Side-chain swaps in an antibody against a Pleosporales ABM domain protein

The target is an ABM domain-containing protein from Pleosporales: MADSAEHVTLWCILVPCLGKEDNLREALLDLAKTVKEVESECLEYQVIESNRTPDGMPKTSFYLLERWTNESALEKHSKRDWLAIHHNLLSTEQLLVGEESIQPVKIIGGFGARSIVEAANSSN

The starting antibody Fv, numbered sequentially along each chain, is: VH: QVQLQQSGAELVKPGASVKLSCKASGYTFTKYYMHWVKQRPGQGLEWIGEIWTLLGSANYNQIFEGKATLTVDKSSTTAYLQLSSLTSEDSAVYYCARNQRSGGFMPYWGQGTSVTVSS VL: DIVMTQSPSSLTVTAGEKVTMTCKSSQSLPQDPGAINRLTWYQQIPGQPPKLLIYWVSNRASGVPDRFTGSGSGTDFTLTISSVQAEDLAVYYCQNSYYDDTTFGVGTKLELK

All structures and all gains or losses in binding described here are computational predictions, unconfirmed by measurement.

The first candidate combines heavy Ser57→Lys and heavy Phe105→Tyr. Ser57, in CDR-H2, only grazes the target's Glu71 and Glu75, while Phe105, in CDR-H3, has no lasting contact. The pair is predicted to stabilize the complex and becomes the template for further swaps. Lys57 lies against target Glu75 and forms a salt bridge, heavy Tyr33 also settles against that glutamate, and Tyr105 stays clear. A long, positive side chain beside an acidic patch is the likelier source of the gain, though neither swap is tested alone.

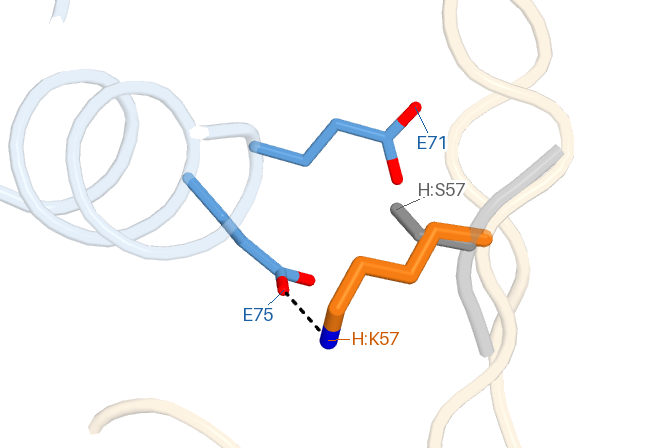
Heavy Ser57→Lys near target Glu71 and Glu75, with the old side chain gray, the new one orange and target residues blue. Each close-up shows one of several predicted models, with close polar atoms joined by dashes; the text goes by what most predictions agree on, which may be fewer bonds.

Heavy Thr28→Trp changes a CDR-H1 residue whose backbone hydrogen-bonds to target Glu99. Predicted affinity decreases. Tryptophan rests against the glutamate, but the hydrogen bond is gone. A bulky ring probably shifts the backbone and offers a carboxylate little in return.

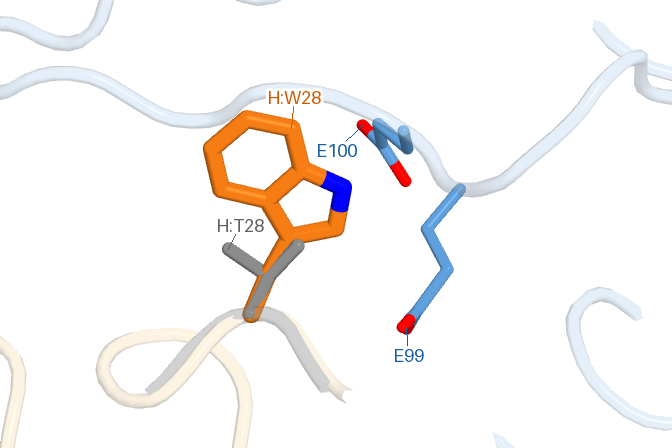
Heavy Thr28→Trp beside target Glu99 and Glu100.

Next come heavy Tyr32→Arg and heavy Glu50→Lys. Tyr32 hydrogen-bonds to target Glu99; Glu50, in CDR-H2, forms a salt bridge with target Lys79 while sitting near the like-charged Glu75. The candidate ranks far worse. Arg32 pairs with Glu99 and light Tyr55 gains a hydrogen bond to target Asn88, but Lys50 finds no partner, and heavy Lys31 and Tyr33 lose packing. Giving up the bridge to Lys79 plausibly costs more than relieving the repulsion gains, although the arginine may share the blame.

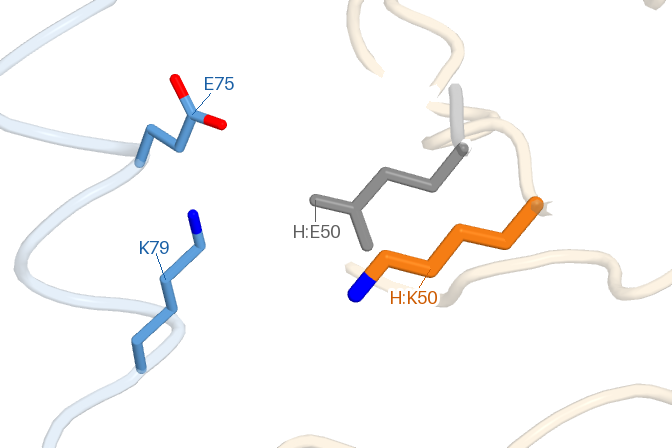
Heavy Glu50→Lys with target Glu75 and Lys79.

Another candidate carries heavy Thr28→Val, Leu55→Glu and Ser102→Ala. Thr28 bonds to target Glu99, and Leu55, in CDR-H2, rests on target Glu71 and Leu74. Ser102, in CDR-H3, hydrogen-bonds to the backbone of target Ser78 and touches Ala84. Together they are predicted to destabilize the complex greatly. Val28 only brushes the target, Glu55 leaves Leu74 and faces the like charge of Glu71, and Ala102 contacts Lys79, Leu83 and Ala84 with no hydroxyl for bonding. Any of these could contribute.

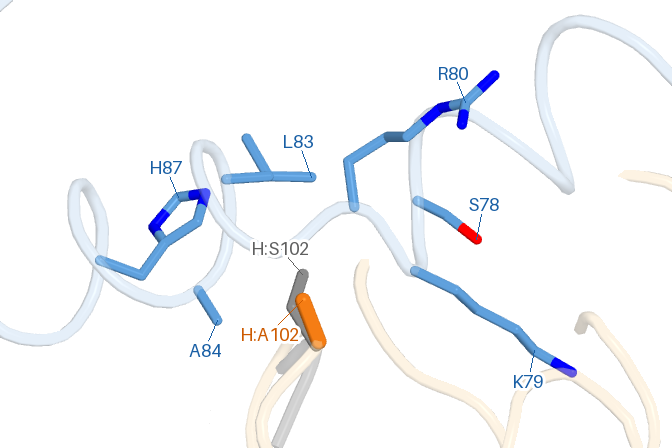
Heavy Ser102→Ala among target Ser78, Lys79, Arg80, Leu83, Ala84 and His87.

Heavy Leu54→Ile alters a CDR-H2 residue that lies on Pro104, in a target strand. It ranks worse. Isoleucine keeps that contact and adds target Ile102, so the contacts do not explain the loss. Branching closer to the backbone may suit this loop less well.

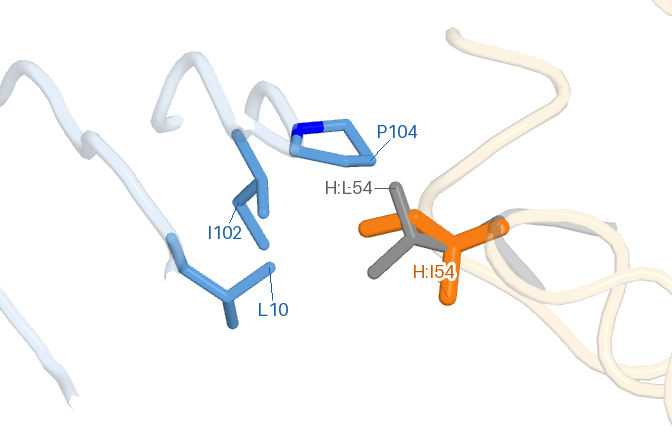
Heavy Leu54→Ile near target Leu10, Ile102 and Pro104.

Heavy Leu54→Tyr is then paired with heavy Ser102→Thr, replacing the leucine on target Pro104 and the serine that engages target Ser78 and Ala84. Predicted affinity decreases sharply. Tyr54 reaches target Leu74 as well as Pro104. Thr102 presses on Ser78, Leu83 and Ala84 and hydrogen-bonds to His87 and the Ala84 backbone, but no longer to Ser78. Heavy Tyr33 and light Tyr99 also lose contacts, suggesting that the added bulk displaces neighbouring parts of the interface.

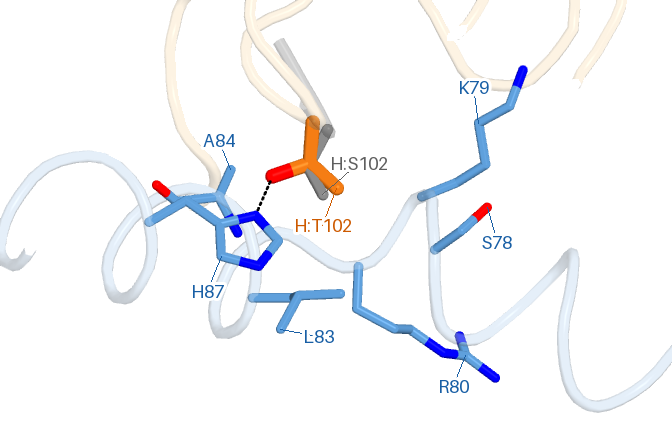
Heavy Ser102→Thr with target Ser78, Leu83, Ala84 and His87 among the surrounding residues.

Light Tyr99→Gly removes a CDR-L3 side chain that lies against target Lys79 and hydrogen-bonds to Arg80; the residue's backbone also bonds to Lys79. The ranking is essentially unchanged, and the template keeps tyrosine. Glycine preserves the backbone bond, and heavy Tyr32 gains packing on target Glu99. The ring seems to contribute less than its contacts suggest.

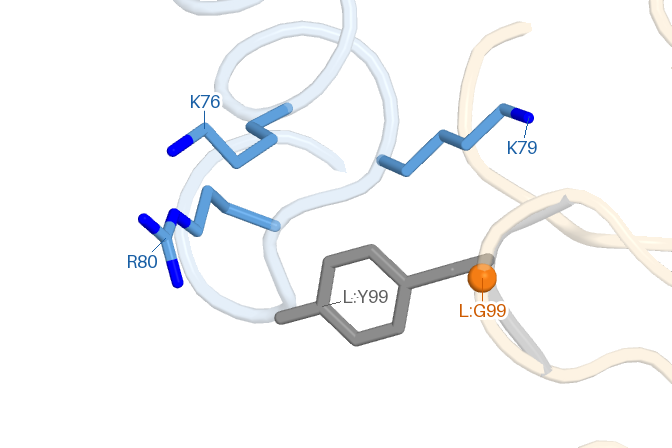
Light Tyr99→Gly near target Lys76, Lys79 and Arg80.

In CDR-L1, light Ala35→Gly trims a residue in marginal contact with target Asp81. Predicted affinity increases, and this candidate becomes the template. Glycine is just as marginal, and the only new feature is light Asp32 approaching the like-charged Asp81, which hardly explains a gain. Glycine may allow a loop conformation that residues with side chains adopt less easily.

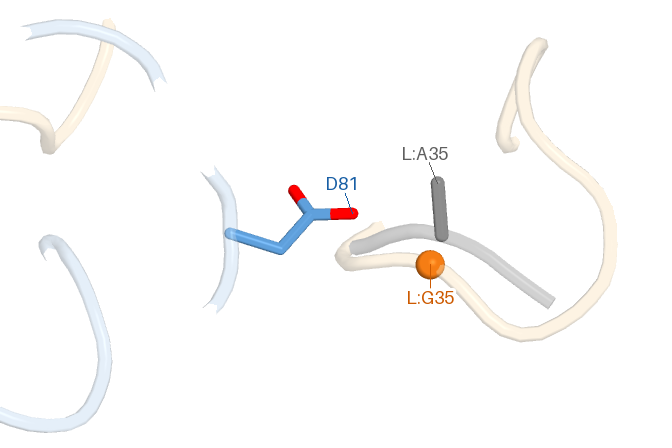
Light Ala35→Gly beside target Asp81.

Heavy Thr28→Ile comes with light Arg38→Phe. The threonine hydrogen-bonds to target Glu99 through backbone and side chain, and the CDR-L1 arginine forms a salt bridge with target Asp81. This candidate ranks much worse, and no reliable bound arrangement emerges. Both swaps put a nonpolar group where a carboxylate had a polar partner, a plausible cause that cannot be divided between them.

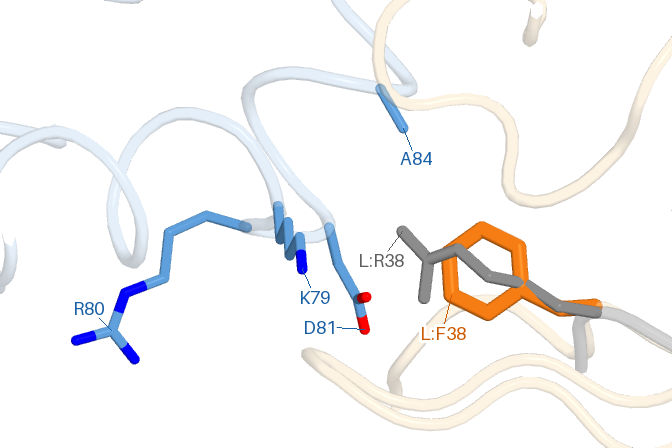
Light Arg38→Phe with target Lys79, Arg80, Asp81 and Ala84.

Light Tyr98→Ile changes a CDR-L3 residue with no persistent target contact. The swap is predicted to destabilize the complex. Isoleucine makes no contact either, and neighbouring light Tyr99 loses its hydrogen bond to target Arg80. Since that bond appeared dispensable earlier, a broader role for Tyr98 in supporting the loop seems more likely.

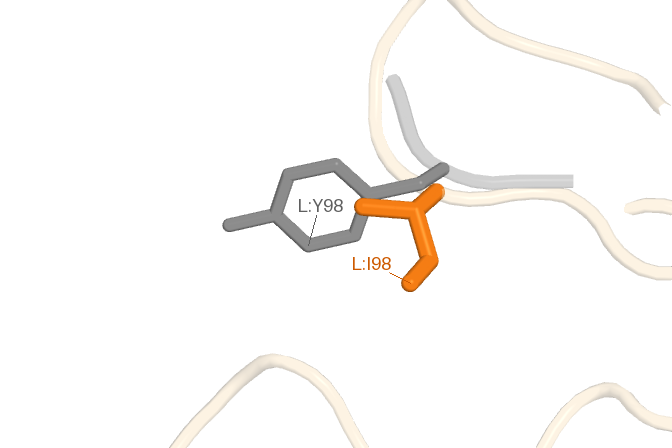
Light Tyr98→Ile, with no target residue close enough to draw.

The next pair is heavy Tyr32→Phe and light Tyr99→Glu. The heavy tyrosine hydrogen-bonds to target Glu99, and the light one engages target Lys79 and Arg80. The result ranks worse. Phe32 loses touch with the target, and the new glutamate keeps only the backbone bond to Lys79, forming no salt bridge. Because glycine is tolerated at light 99, suspicion falls on the missing hydroxyl at heavy 32, though the added charge could also matter.

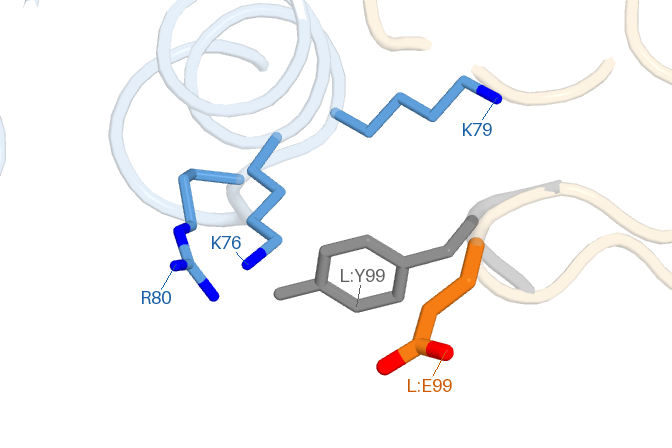
Light Tyr99→Glu near target Lys76, Lys79 and Arg80.

Light Gly35→Arg places a long, positive side chain where glycine skims target Asp81. Predicted affinity decreases. Arginine packs against Asp81 and forms a salt bridge, but it also approaches target Arg80. Repulsion there, along with the loss of glycine's backbone freedom, probably outweighs the new bridge.

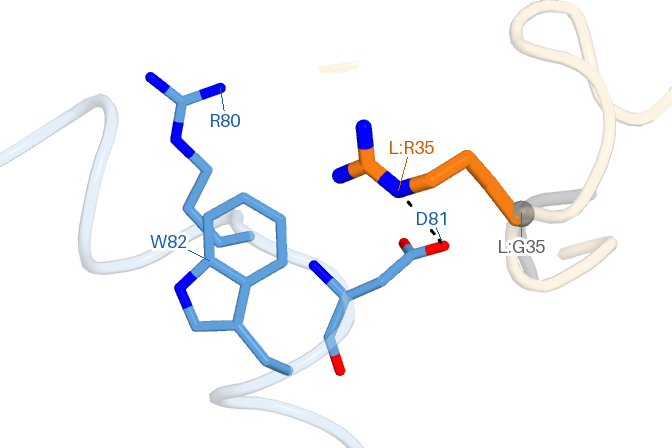
Light Gly35→Arg with target Arg80, Asp81 and Trp82.

Heavy Tyr33→Ile is combined with heavy Ser102→Leu. Tyr33, in CDR-H1, hydrogen-bonds to target Glu75 and Ser78 and lies against Glu75 and Lys79. Ser102 touches target Ala84 and, in this template, bonds to both His87 and the Ser78 backbone. A large destabilization is predicted, and the antibody cannot be placed with confidence. Losing both hydroxyls that address Ser78 may undo the centre of the interface.

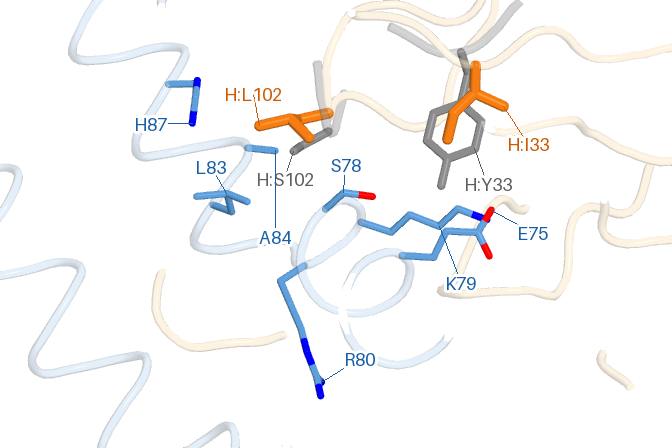
Heavy Tyr33→Ile and Ser102→Leu with target residues including Glu75, Ser78, Lys79, Ala84 and His87.

Heavy Ser102→Asn, made alone, replaces that same serine beside target Ser78, Ala84 and His87. It ranks far worse. Asparagine keeps both hydrogen bonds and adds packing on target Leu83, while distant heavy Thr28 loses its backbone bond to target Glu99. The local contacts give no clear reason. The site may need a hydroxyl on a very small side chain, which would also fit the results with alanine, threonine and leucine.

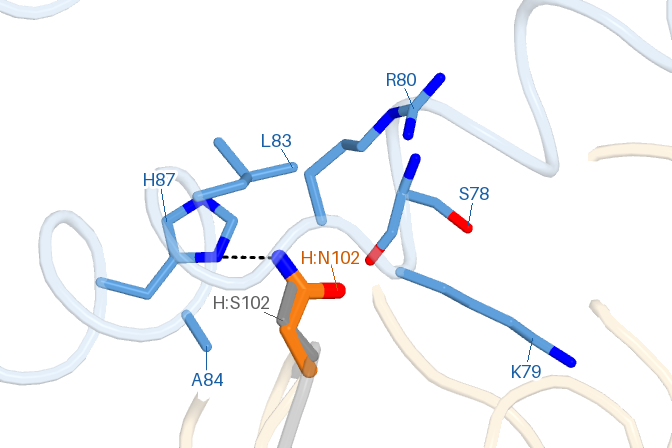
Heavy Ser102→Asn among target Ser78, Lys79, Arg80, Leu83, Ala84 and His87.

Heavy Trp52→Ile, Asn59→Tyr and Ser102→Gln arrive together. In CDR-H2, Trp52 covers target Leu74, Glu75 and Ser78, and Asn59 hydrogen-bonds to Glu75; Ser102 bonds to Ser78 and His87. Predicted affinity decreases steeply, with no trustworthy model of the complex. Glutamine may crowd the serine's site, but the lost aromatic face and the lost amide at heavy 59 are also possible causes.

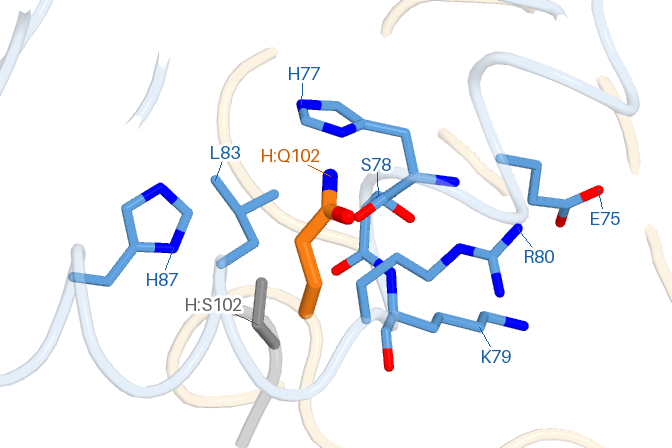
Heavy Ser102→Gln, laid onto the template's pose, with target residues including Ser78, Leu83 and His87.

A further candidate has heavy Lys31→Asn, heavy Trp52→Tyr and light Pro30→Val. Lys31, in CDR-H1, forms a salt bridge with target Glu99 and lies along Glu99, Glu100 and Ile102. Trp52 covers target Leu74, Glu75 and Ser78, while Pro30, in CDR-L1, makes no regular contact. The combination ranks better and becomes the template. Asn31 hydrogen-bonds to the Glu100 backbone, Tyr52 covers the same residues as tryptophan, and Val30 stays off the target. Light Gln31 now bonds to the backbone of target Lys79 and light Asp32 forms a salt bridge with Arg80, although heavy Tyr33 releases Glu75 and light Tyr99 loses its backbone bond to Lys79. Removing proline may let CDR-L1 settle closer, but no single swap can be credited.

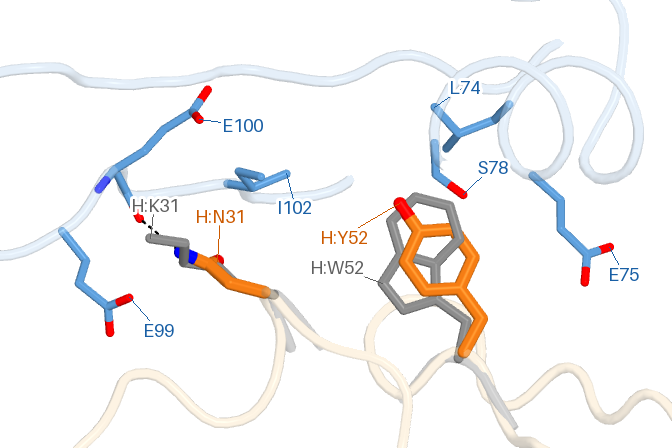
Heavy Trp52→Tyr and Lys31→Asn with target Leu74, Glu75, Ser78, Glu99, Glu100 and Ile102.

Heavy Arg101→Gly and Tyr105→Leu are joined by light Gly35→His. Arg101, in CDR-H3, lies against target His87, hydrogen-bonds to it and forms a salt bridge with Glu100. Tyr105 grazes target Asn88, as Gly35 does Asp81. These swaps are predicted to destabilize the complex. Gly101 only brushes His87, Leu105 makes no contact, and heavy Thr28 and Tyr52 lose some packing. His35 settles on target Asp81 and Ile85, and light Gln31 bonds to Asp81. Those gains probably cannot replace the arginine's interactions, and losing glycine at light 35 may itself be costly.

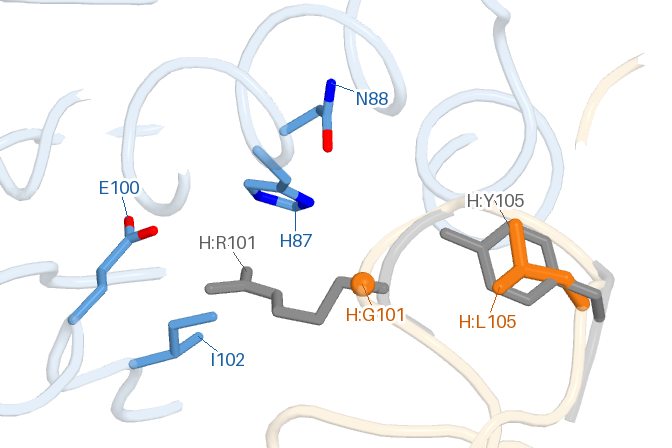
Heavy Arg101→Gly and Tyr105→Leu with target His87, Asn88, Glu100 and Ile102.

The best design overall carries heavy Lys31→Asn, Trp52→Tyr, Ser57→Lys and Phe105→Tyr, with light Pro30→Val and Ala35→Gly. It ranks far better than the start, and its interface is predicted with confidence.

Its sequence is: VH: QVQLQQSGAELVKPGASVKLSCKASGYTFTNYYMHWVKQRPGQGLEWIGEIYTLLGKANYNQIFEGKATLTVDKSSTTAYLQLSSLTSEDSAVYYCARNQRSGGYMPYWGQGTSVTVSS VL: DIVMTQSPSSLTVTAGEKVTMTCKSSQSLVQDPGGINRLTWYQQIPGQPPKLLIYWVSNRASGVPDRFTGSGSGTDFTLTISSVQAEDLAVYYCQNSYYDDTTFGVGTKLELK

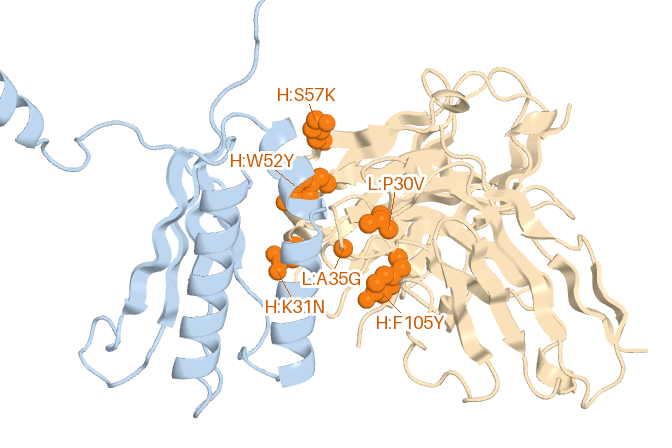
The final complex, with the target pale blue, the antibody pale orange and side chains that differ from the start as orange spheres.

Against this target, the predictions favor matched polar partners along the helical stretch from Glu71 to Asn88. Target Glu75 is met by lysine at heavy 57 and asparagine at heavy 59, Lys79 by acids at heavy 50 and light 100, and Arg80 and Asp81 by light Asp32 and Arg38 respectively. Target Ser78 suits the hydroxyls of heavy Tyr33 and, most clearly, Ser102. Heavy Arg101 spans target His87 and Glu100, while heavy Thr28, Asn31 and Tyr32 hydrogen-bond to the target's Glu99–Glu100 loop. For the nonpolar surface around target Leu74 and Pro104, the favored set is an aromatic ring at heavy 52 and leucines at heavy 54 and 55. Much of this rests on combined swaps or on modelled contacts alone.

The predictions also favor glycine at light 35 and tyrosine at light 98, perhaps for loop shape, whereas the side chain at light 99 appears expendable. They argue against replacing heavy Ser102, trading the polar partners of target carboxylates for nonpolar groups, and adding a charge without checking its neighbours. Extra contacts alone are a poor guide, since several candidates gain them and still rank worse.